A tyrosine on a surface loop stood out in the site on the target, a BC1872 family protein from Brevibacillus. Acidic strands and a glutamate-bearing helix made up much of the rest.

Target sequence: MTEQQIIETLATKVMGWKVDGIAYVMADNPDYMVGVQVANWNPLQNIADAWQLLTKLKETYRNAGIVYNDETELWECHAGYDGHSYFAIDEEGKTECEAICNAGMKAAEEMHLTKR

Starting minibinder, 68 residues: MWRLLDRKTLKSWRDVLRRFIAPRMKPDEETEDGVIYYVEPPGHPDHKIWVRKVDGLWIVEVYVEVPQ

The predicted pose of the binder on its target:
């Protein structure tokens, strides 16, 4: 999967956005413009964009966050339902951005599996 | 039906607790080499977490319930 394919998956399947020309719009309200252009959103490399994604994961799963594991030297990103303190999503990356994006991709997979 | 969502191999029970299992969760089933937790979050699909010890390592599998 290319970086561009990852970004597109995260924007459309997790953030709930749709491409309309050079802009993102809300897929369920296409008259509402998201404040980010398609060419400028990159959560793999831009921490502000990754935090936007993490914020969406917190809304979806009620509990999401990141922590550094100094034994593995990797960032861990988790997301779980409710205050029961379990994590349906638990991913890693060399950077915060990568860990958050990997968690987002797993969330997209879960959403696809359970939609049916 | 249950679909495998994630599988991880961890060094210790402490890592399992930290990453997957709340300290207050109790196993719902016992298996030959491990335990199963069932999680039923309101308004979300059910999950099953199967934790087992194999050759000194802890294998954690997360399943999500999907429509047939």
């Amino acid at each position: 999967m290319t970086e561009q394919q990852i970004i597109e998956t995260l924007a459309t399947k997790v953030m709930g956005w749709k491409v309309d020309g050079i802009a993102y719009v809300m897929a369920d309200n296409p008259d509402y413009m998201v404040g980010v252009q398609v060419a400028n959103w990159n959560p793999l490399q831009n921490i502000a964009d990754a935090w936007q994604l993490l914020t969406k994961l917190k809304e979806t799963y009620r509990n999401a966050g990141i922590v550094y594991n100094d034994e593995t030297e990797l960032w861990e990103c988790h997301a779980g339902y409710d205050g029961h303190s379990y994590f349906a999503i638990d991913e890693e990356g060399k950077t915060e951005c990568e860990a958050i994006c990997n968690a987002g991709m797993k969330a997209a997979e879960e959403m696809h599996l359970t939609k049916r | 039906m249950w679909r495998l969502l994630d599988r991880k191999t961890l060094k210790s029970w402490r890592d399992v607790l930290r990453r997957f299992i709340a300290p207050r969760m109790k196993p719902d089933e016992e298996t030959e080499d491990g335990v199963i937790y069932y999680v039923e979050p309101p308004g979300h699909p059910d999950h099953k977490i199967w934790v087992r010890k194999v050759d000194g390592l802890w294998i954690v599998e997360v399943y999500v319930e999907v429509p047939q």

All structures and outcomes here came from computational prediction, and none was tested by experiment.

At the start, binder Val39 and Ile49 lay against that tyrosine, target Tyr86. On the binder's helix, Arg18 paired with target Glu76, and Arg19 with target Glu76, Asp90 and Glu92. The binder's first and last strands rested on the target helix, from Lys106 to Thr114. Each round made substitutions in the best design so far, called the reference.

## Round 1

Scoring phenylalanine in place of His44, together with arginine in place of Trp50, suggested better predicted binding, and the pair was carried forward. His44, in a binder loop, had touched only target Tyr81, whereas Phe44 also reached Thr60, Tyr61 and Arg62. A more hydrophobic ring plausibly suited this aromatic patch. Position 50, on the fourth strand, made no lasting target contact in either form, but neither substitution was tested alone.

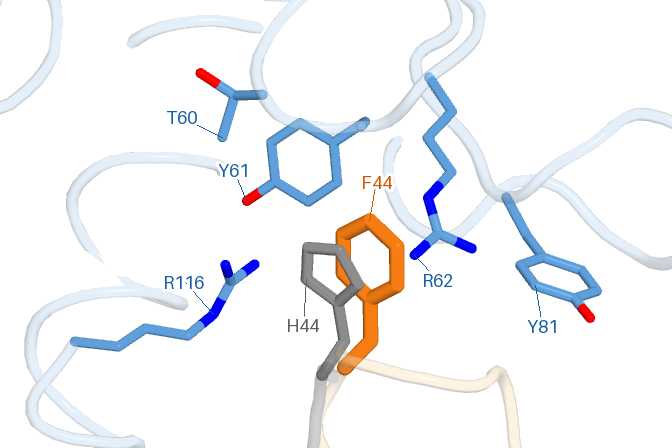
Phenylalanine (new, orange) in place of His44 (old, gray), with target Thr60, Tyr61, Arg62, Tyr81 and Arg116 in blue. Only one of the repeated predictions is pictured each time, with dashes for its possible hydrogen bonds; only those that persist from model to model count as bonds in the text.

## Round 2

The predicted binding change for arginine in place of His47 was an increase, making this the reference. On the fourth strand, histidine had rested against target Tyr86 and Ala88. Arginine stayed against Ala88, hydrogen-bonded to its backbone and formed a salt bridge with target Glu110, so its reach and charge probably helped. Binder Asp6 also gained a salt bridge to target Lys106.

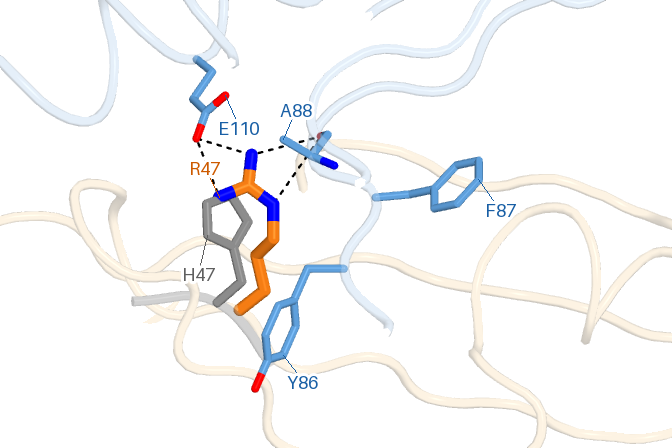
Arginine in place of His47, with target Tyr86, Phe87, Ala88 and Glu110.

## Round 3

The computed binding outcome for asparagine in place of Lys8, compared with the reference, was a large loss. This first-strand lysine had hydrogen-bonded to the backbone of target Asp90 and paired with Glu91. With the shorter, neutral asparagine, the binder could not be placed reliably, suggesting that the lysine served as an anchor.

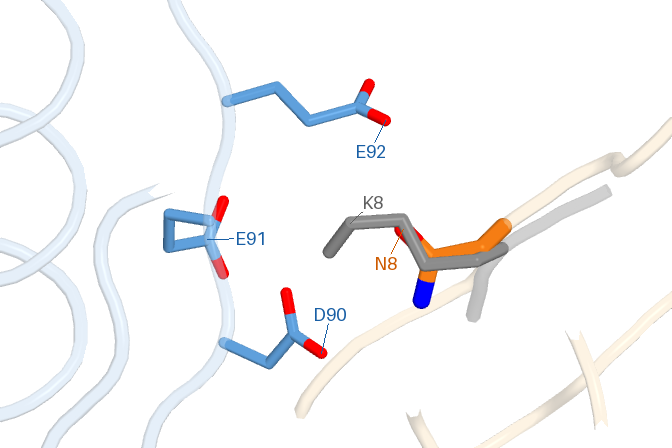
Asparagine in place of Lys8, with target Asp90, Glu91 and Glu92.

## Round 4

Modelling methionine in place of Pro45 and leucine in place of Arg47 suggested far poorer binding. The loop proline had leaned on target Thr114, while the arginine had engaged target Ala88 and Glu110. No trustworthy arrangement of the complex emerged. Leucine has no polar side-chain group and methionine may have loosened the loop, so either could have been responsible.

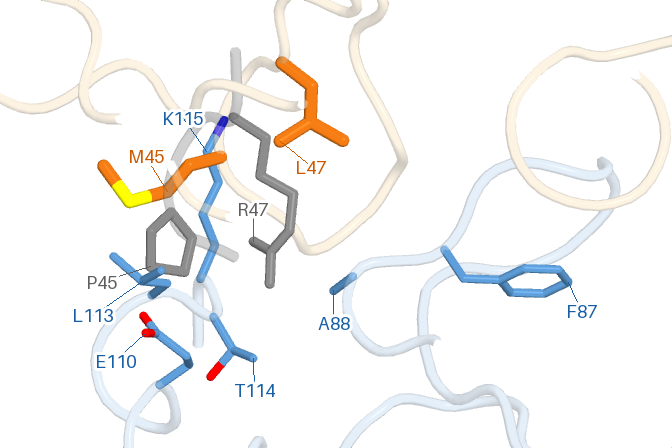
Methionine in place of Pro45 and leucine in place of Arg47, with target Ala88, Glu110 and Thr114.

## Round 5

For alanine in place of Asp15 and serine in place of Val39, the predicted change in binding was a steep decrease. Asp15, on the binder helix, had sat near the like charge of target Glu71, and Val39, on the third strand, against target Tyr86. Removing a repulsion might have helped, yet the binder's placement became uncertain, and the cause was unresolved.

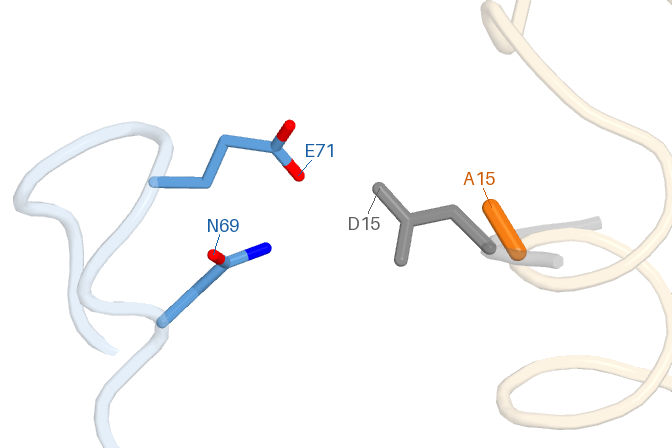
Alanine in place of Asp15, with target Asn69 and Glu71.

## Round 6

Against the reference, alanine in place of Arg19 and lysine in place of Arg24 gave a large loss in predicted binding. The model found no dependable position for the binder. Arg19 had bridged target Glu76, Asp90 and Glu92, while loop residue Arg24 had no persistent partner. Removing the positive charge from that acidic cluster was the likelier cause, though it was not isolated.

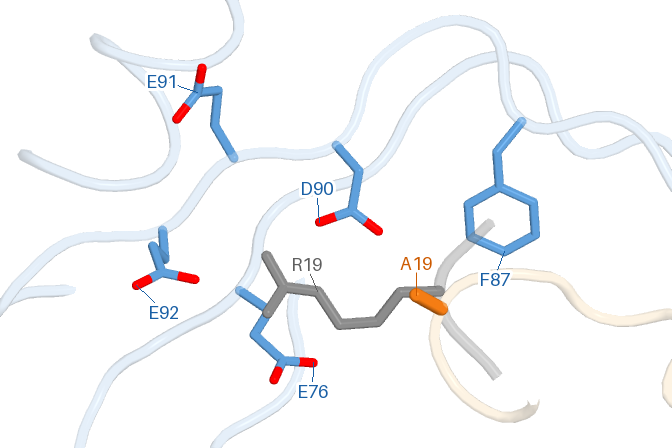
Alanine in place of Arg19, laid onto the earlier pose, with target Glu76, Asp90 and Glu92.

## Round 7

Scoring serine in place of Pro23 pointed to much weaker predicted binding. Neither residue at this loop position held a contact with the target, but a hydrogen bond from the backbone of binder Pro42 to target Arg62 disappeared. Proline's rigidity may have shaped the loop after the helix.

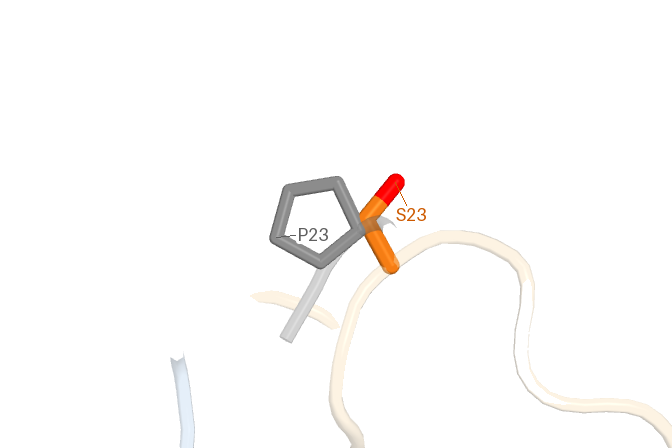
Serine in place of Pro23, with no target residue close enough to draw.

## Round 8

The modelled binding change for serine in place of Val39 and histidine in place of Arg47 was an increase, and both entered the reference. Ser39 still lay against target Tyr86. The restored His47 gave up arginine's bonds to target Glu110 and the Ala88 backbone, but nestled against Tyr81, Tyr86 and Ala88 and hydrogen-bonded to Tyr86. Binder Ile49 also regained that tyrosine.

Histidine had been the poorer choice alongside Val39 in round 2, so the smaller serine may have let it fit differently. The result also cast suspicion on Ala15 in round 5.

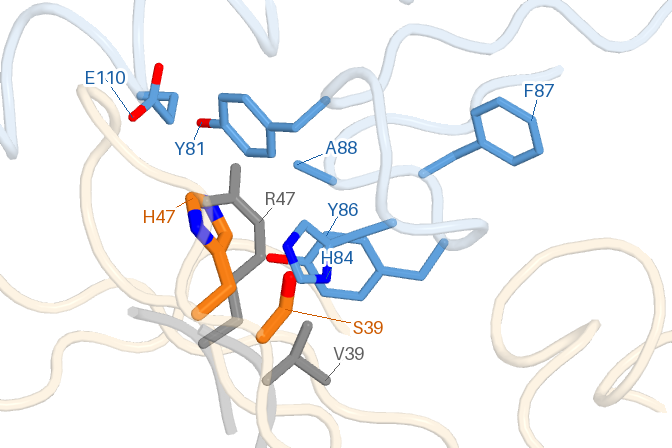
Histidine in place of Arg47 and serine in place of Val39, with target Tyr81, Tyr86, Ala88 and Glu110.

## Round 9

The expected binding outcome for glutamate in place of Asp6, relative to the reference, was a heavy loss. Both acids on this first strand paired with target Lys106 and sat near Glu91, but glutamate no longer packed against the lysine. Its extra length may have spoiled the fit, although the contacts changed little for so large an effect.

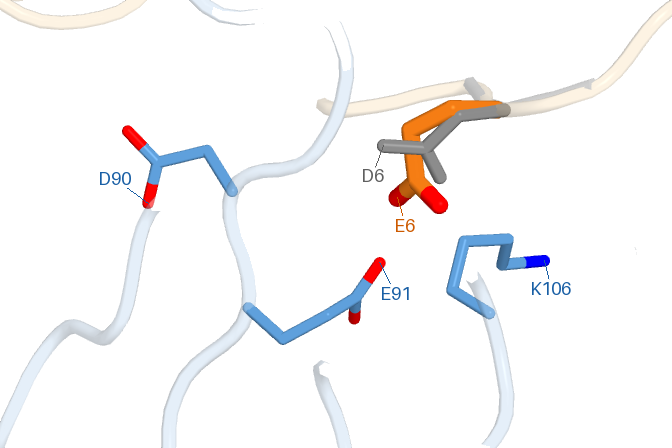
Glutamate in place of Asp6, with target Asp90, Glu91 and Lys106.

## Round 10

Modelling isoleucine in place of Pro42 and leucine in place of Ile49 suggested poorer binding. The loop proline had grazed target Arg62, and Ile49, on the fourth strand, had met target Tyr86. Neither replacement kept a stable contact, and binder Pro41 left target Tyr81. A reshaped loop was one possible cause, but this round could not separate the substitutions.

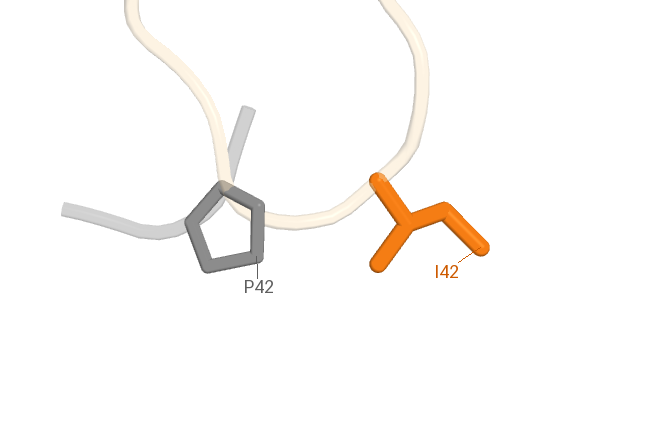
Isoleucine in place of Pro42, with the old binder laid onto the new pose and no target residue near enough to draw.

## Round 11

With asparagine in place of Arg24, the predicted binding change was a decrease. In this reference, the loop arginine lay against target Tyr86, whereas asparagine had no consistent partner. A long side chain was probably needed to reach the ring.

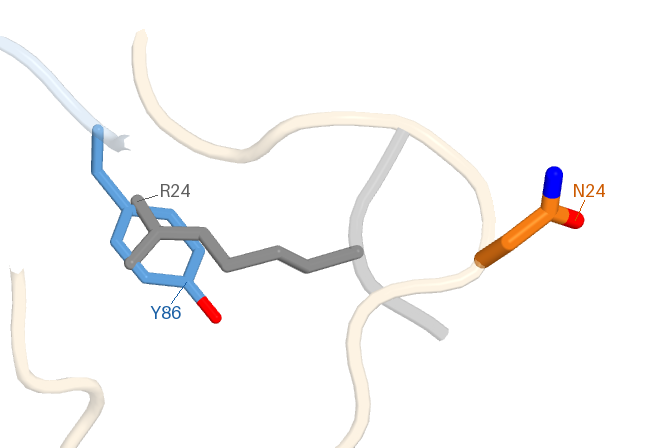
Asparagine in place of Arg24, with target Tyr86.

## Round 12

The computed binding outcome for leucine in place of Ile49 alone was a gain over the reference, and it was kept. Both isomers touched target Tyr86, but new hydrogen bonds joined the backbone of binder Arg18 to target Ser85, and the backbones of binder Arg19 and target Phe87. Binder Ala22 met target Tyr81, while binder Ser39 and Pro41 left Tyr86 and Tyr81, respectively.

Leucine branches farther from the backbone, which may have let the binder helix settle against the target loop. Ile42 now looked the likelier liability in round 10.

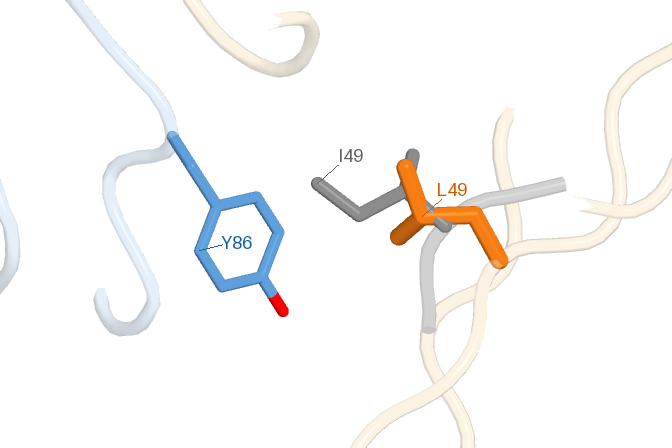
Leucine in place of Ile49, with target Tyr86.

## Round 13

Scoring lysine in place of Leu4 suggested far poorer predicted binding. The first-strand leucine had only brushed target Glu109, and lysine formed no lasting pair with it despite the opposite charge. The backbone hydrogen bonds of binder Arg18 and Arg19 were lost, hinting at an indirect effect on how the binder sat.

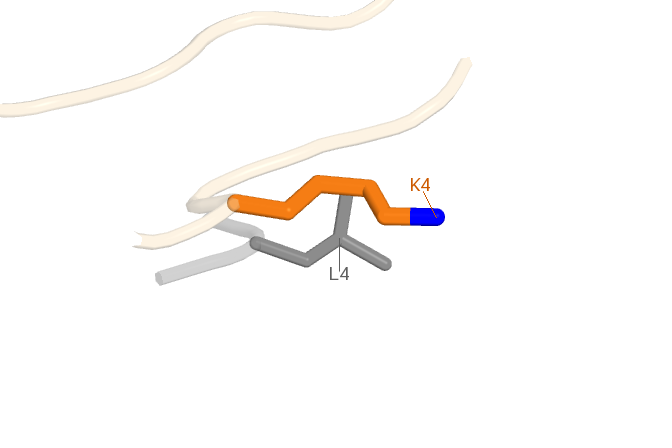
Lysine in place of Leu4, with no target residue in drawing range.

## Round 14

The predicted binding change for glutamate in place of Leu4 was a large decrease. Glutamate lost leucine's faint contact with target Glu109, the same backbone bonds vanished, and binder Pro23 left target His84. Since both charges fared badly, leucine's hydrophobic side chain may have supported the binder's own fold.

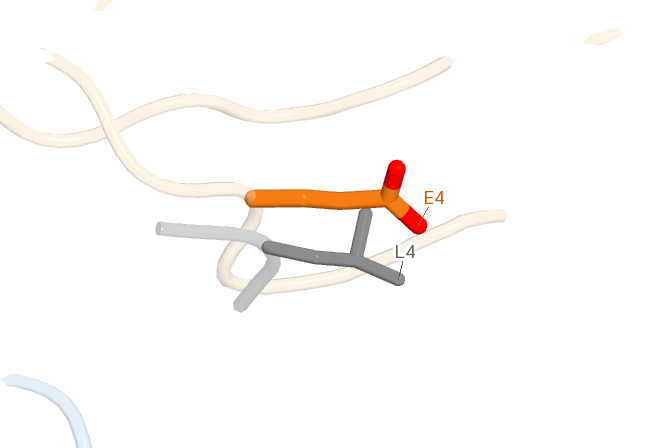
Glutamate in place of Leu4, with no target residue close enough to show.

## Round 15

Compared with the reference, the modelled binding outcome for leucine in place of Pro23 was a large loss. Proline had rested on target His84, but leucine found no partner, and binder Arg18 and Arg19 again lost their backbone bonds. With both polar and hydrophobic replacements disfavored, proline's constraint on the loop seemed to be what mattered.

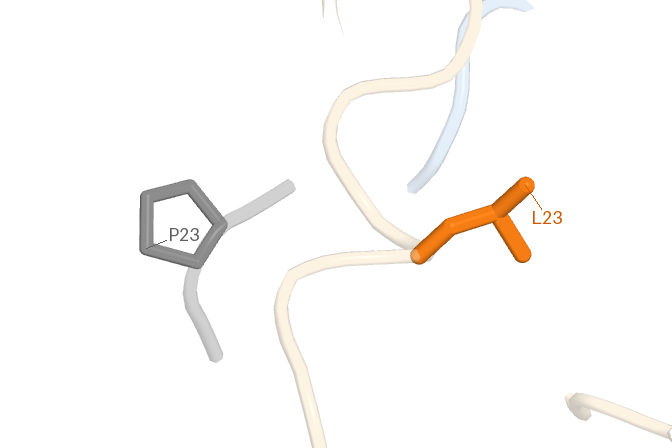
Leucine in place of Pro23, with the old binder laid onto the new pose and no target residue near enough to draw.

## Round 16

Modelling valine in place of Ala22 suggested much poorer binding. This loop position traded target Tyr81 for Ser85 and Tyr86. Meanwhile binder Pro23 left target His84, and the backbone bonds of binder Arg18 and Arg19 disappeared. The branched side chain probably took up too much room for a close approach.

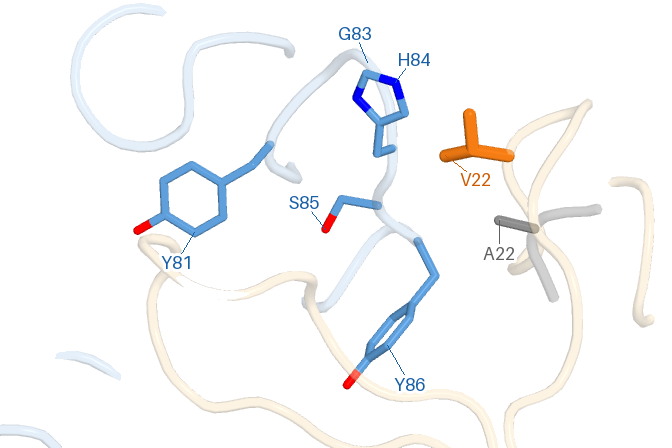
Valine in place of Ala22, with target Tyr81, His84, Ser85 and Tyr86.

## Round 17

For leucine in place of Pro42, the computed binding change was a sharp decrease. Proline had sat against target Tyr81, whereas leucine only skimmed target Arg62. Binder His47 gained a backbone hydrogen bond to target Tyr86, but those of binder Arg18 and Arg19 were lost. Together with round 10, this suggested that the loop needed a compact, rigid residue.

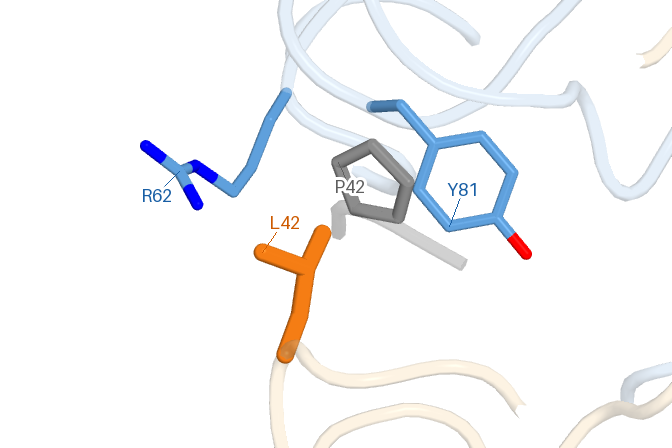
Leucine in place of Pro42, with the old binder laid onto the new pose, beside target Arg62 and Tyr81.

## Final design

The best design came from round 12 and was predicted to bind far better than the start, with a confidently modelled interface. It carried Ser39, Phe44, Leu49 and Arg50, with position 47 back at histidine.

Final sequence: MWRLLDRKTLKSWRDVLRRFIAPRMKPDEETEDGVIYYSEPPGFPDHKLRVRKVDGLWIVEVYVEVPQ

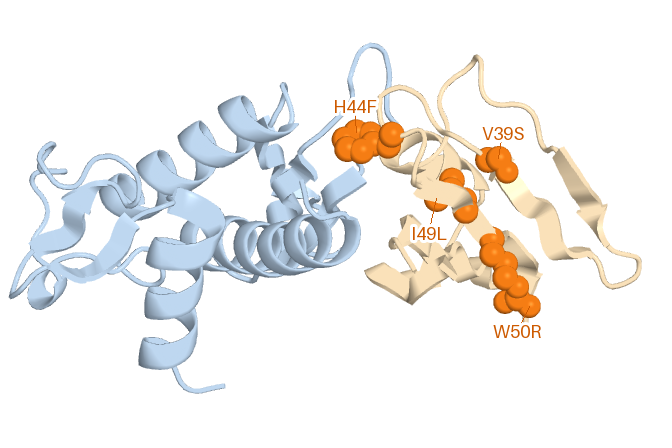
The final complex, with the target pale blue, the binder pale orange and side chains that differ from the start as orange spheres.

## What the target wanted

Around target Tyr86, the predictions favored a closely fitted group of binder side chains. An aromatic Phe44 lay against target Tyr61, Gly80, Tyr86 and Ala88, a hydrophobic Leu49 touched Tyr86, and His47 hydrogen-bonded to target Tyr86 and Glu110. Histidine was preferred in combination with a small Ser39, and Phe44 was never separated from Arg50.

At the acidic strands, the predictions favored long, positive binder side chains: Lys8 for target Glu91, and probably Arg19 for target Glu76, Asp90 and Glu92. Binder Leu5, Val64 and Val66 supplied nonpolar cover for the target helix, though they were never varied.

The models disfavored charge at binder position 4, a longer acid at 6, extra bulk at 22, a short amide at 8 or 24, and replacement of Pro23 or Pro42. Several of these residues made little target contact themselves. Every substitution tried on the final design lost the backbone hydrogen bonds to target Ser85 and Phe87, so the predictions favored preserving the binder shape that brought its helix against that loop.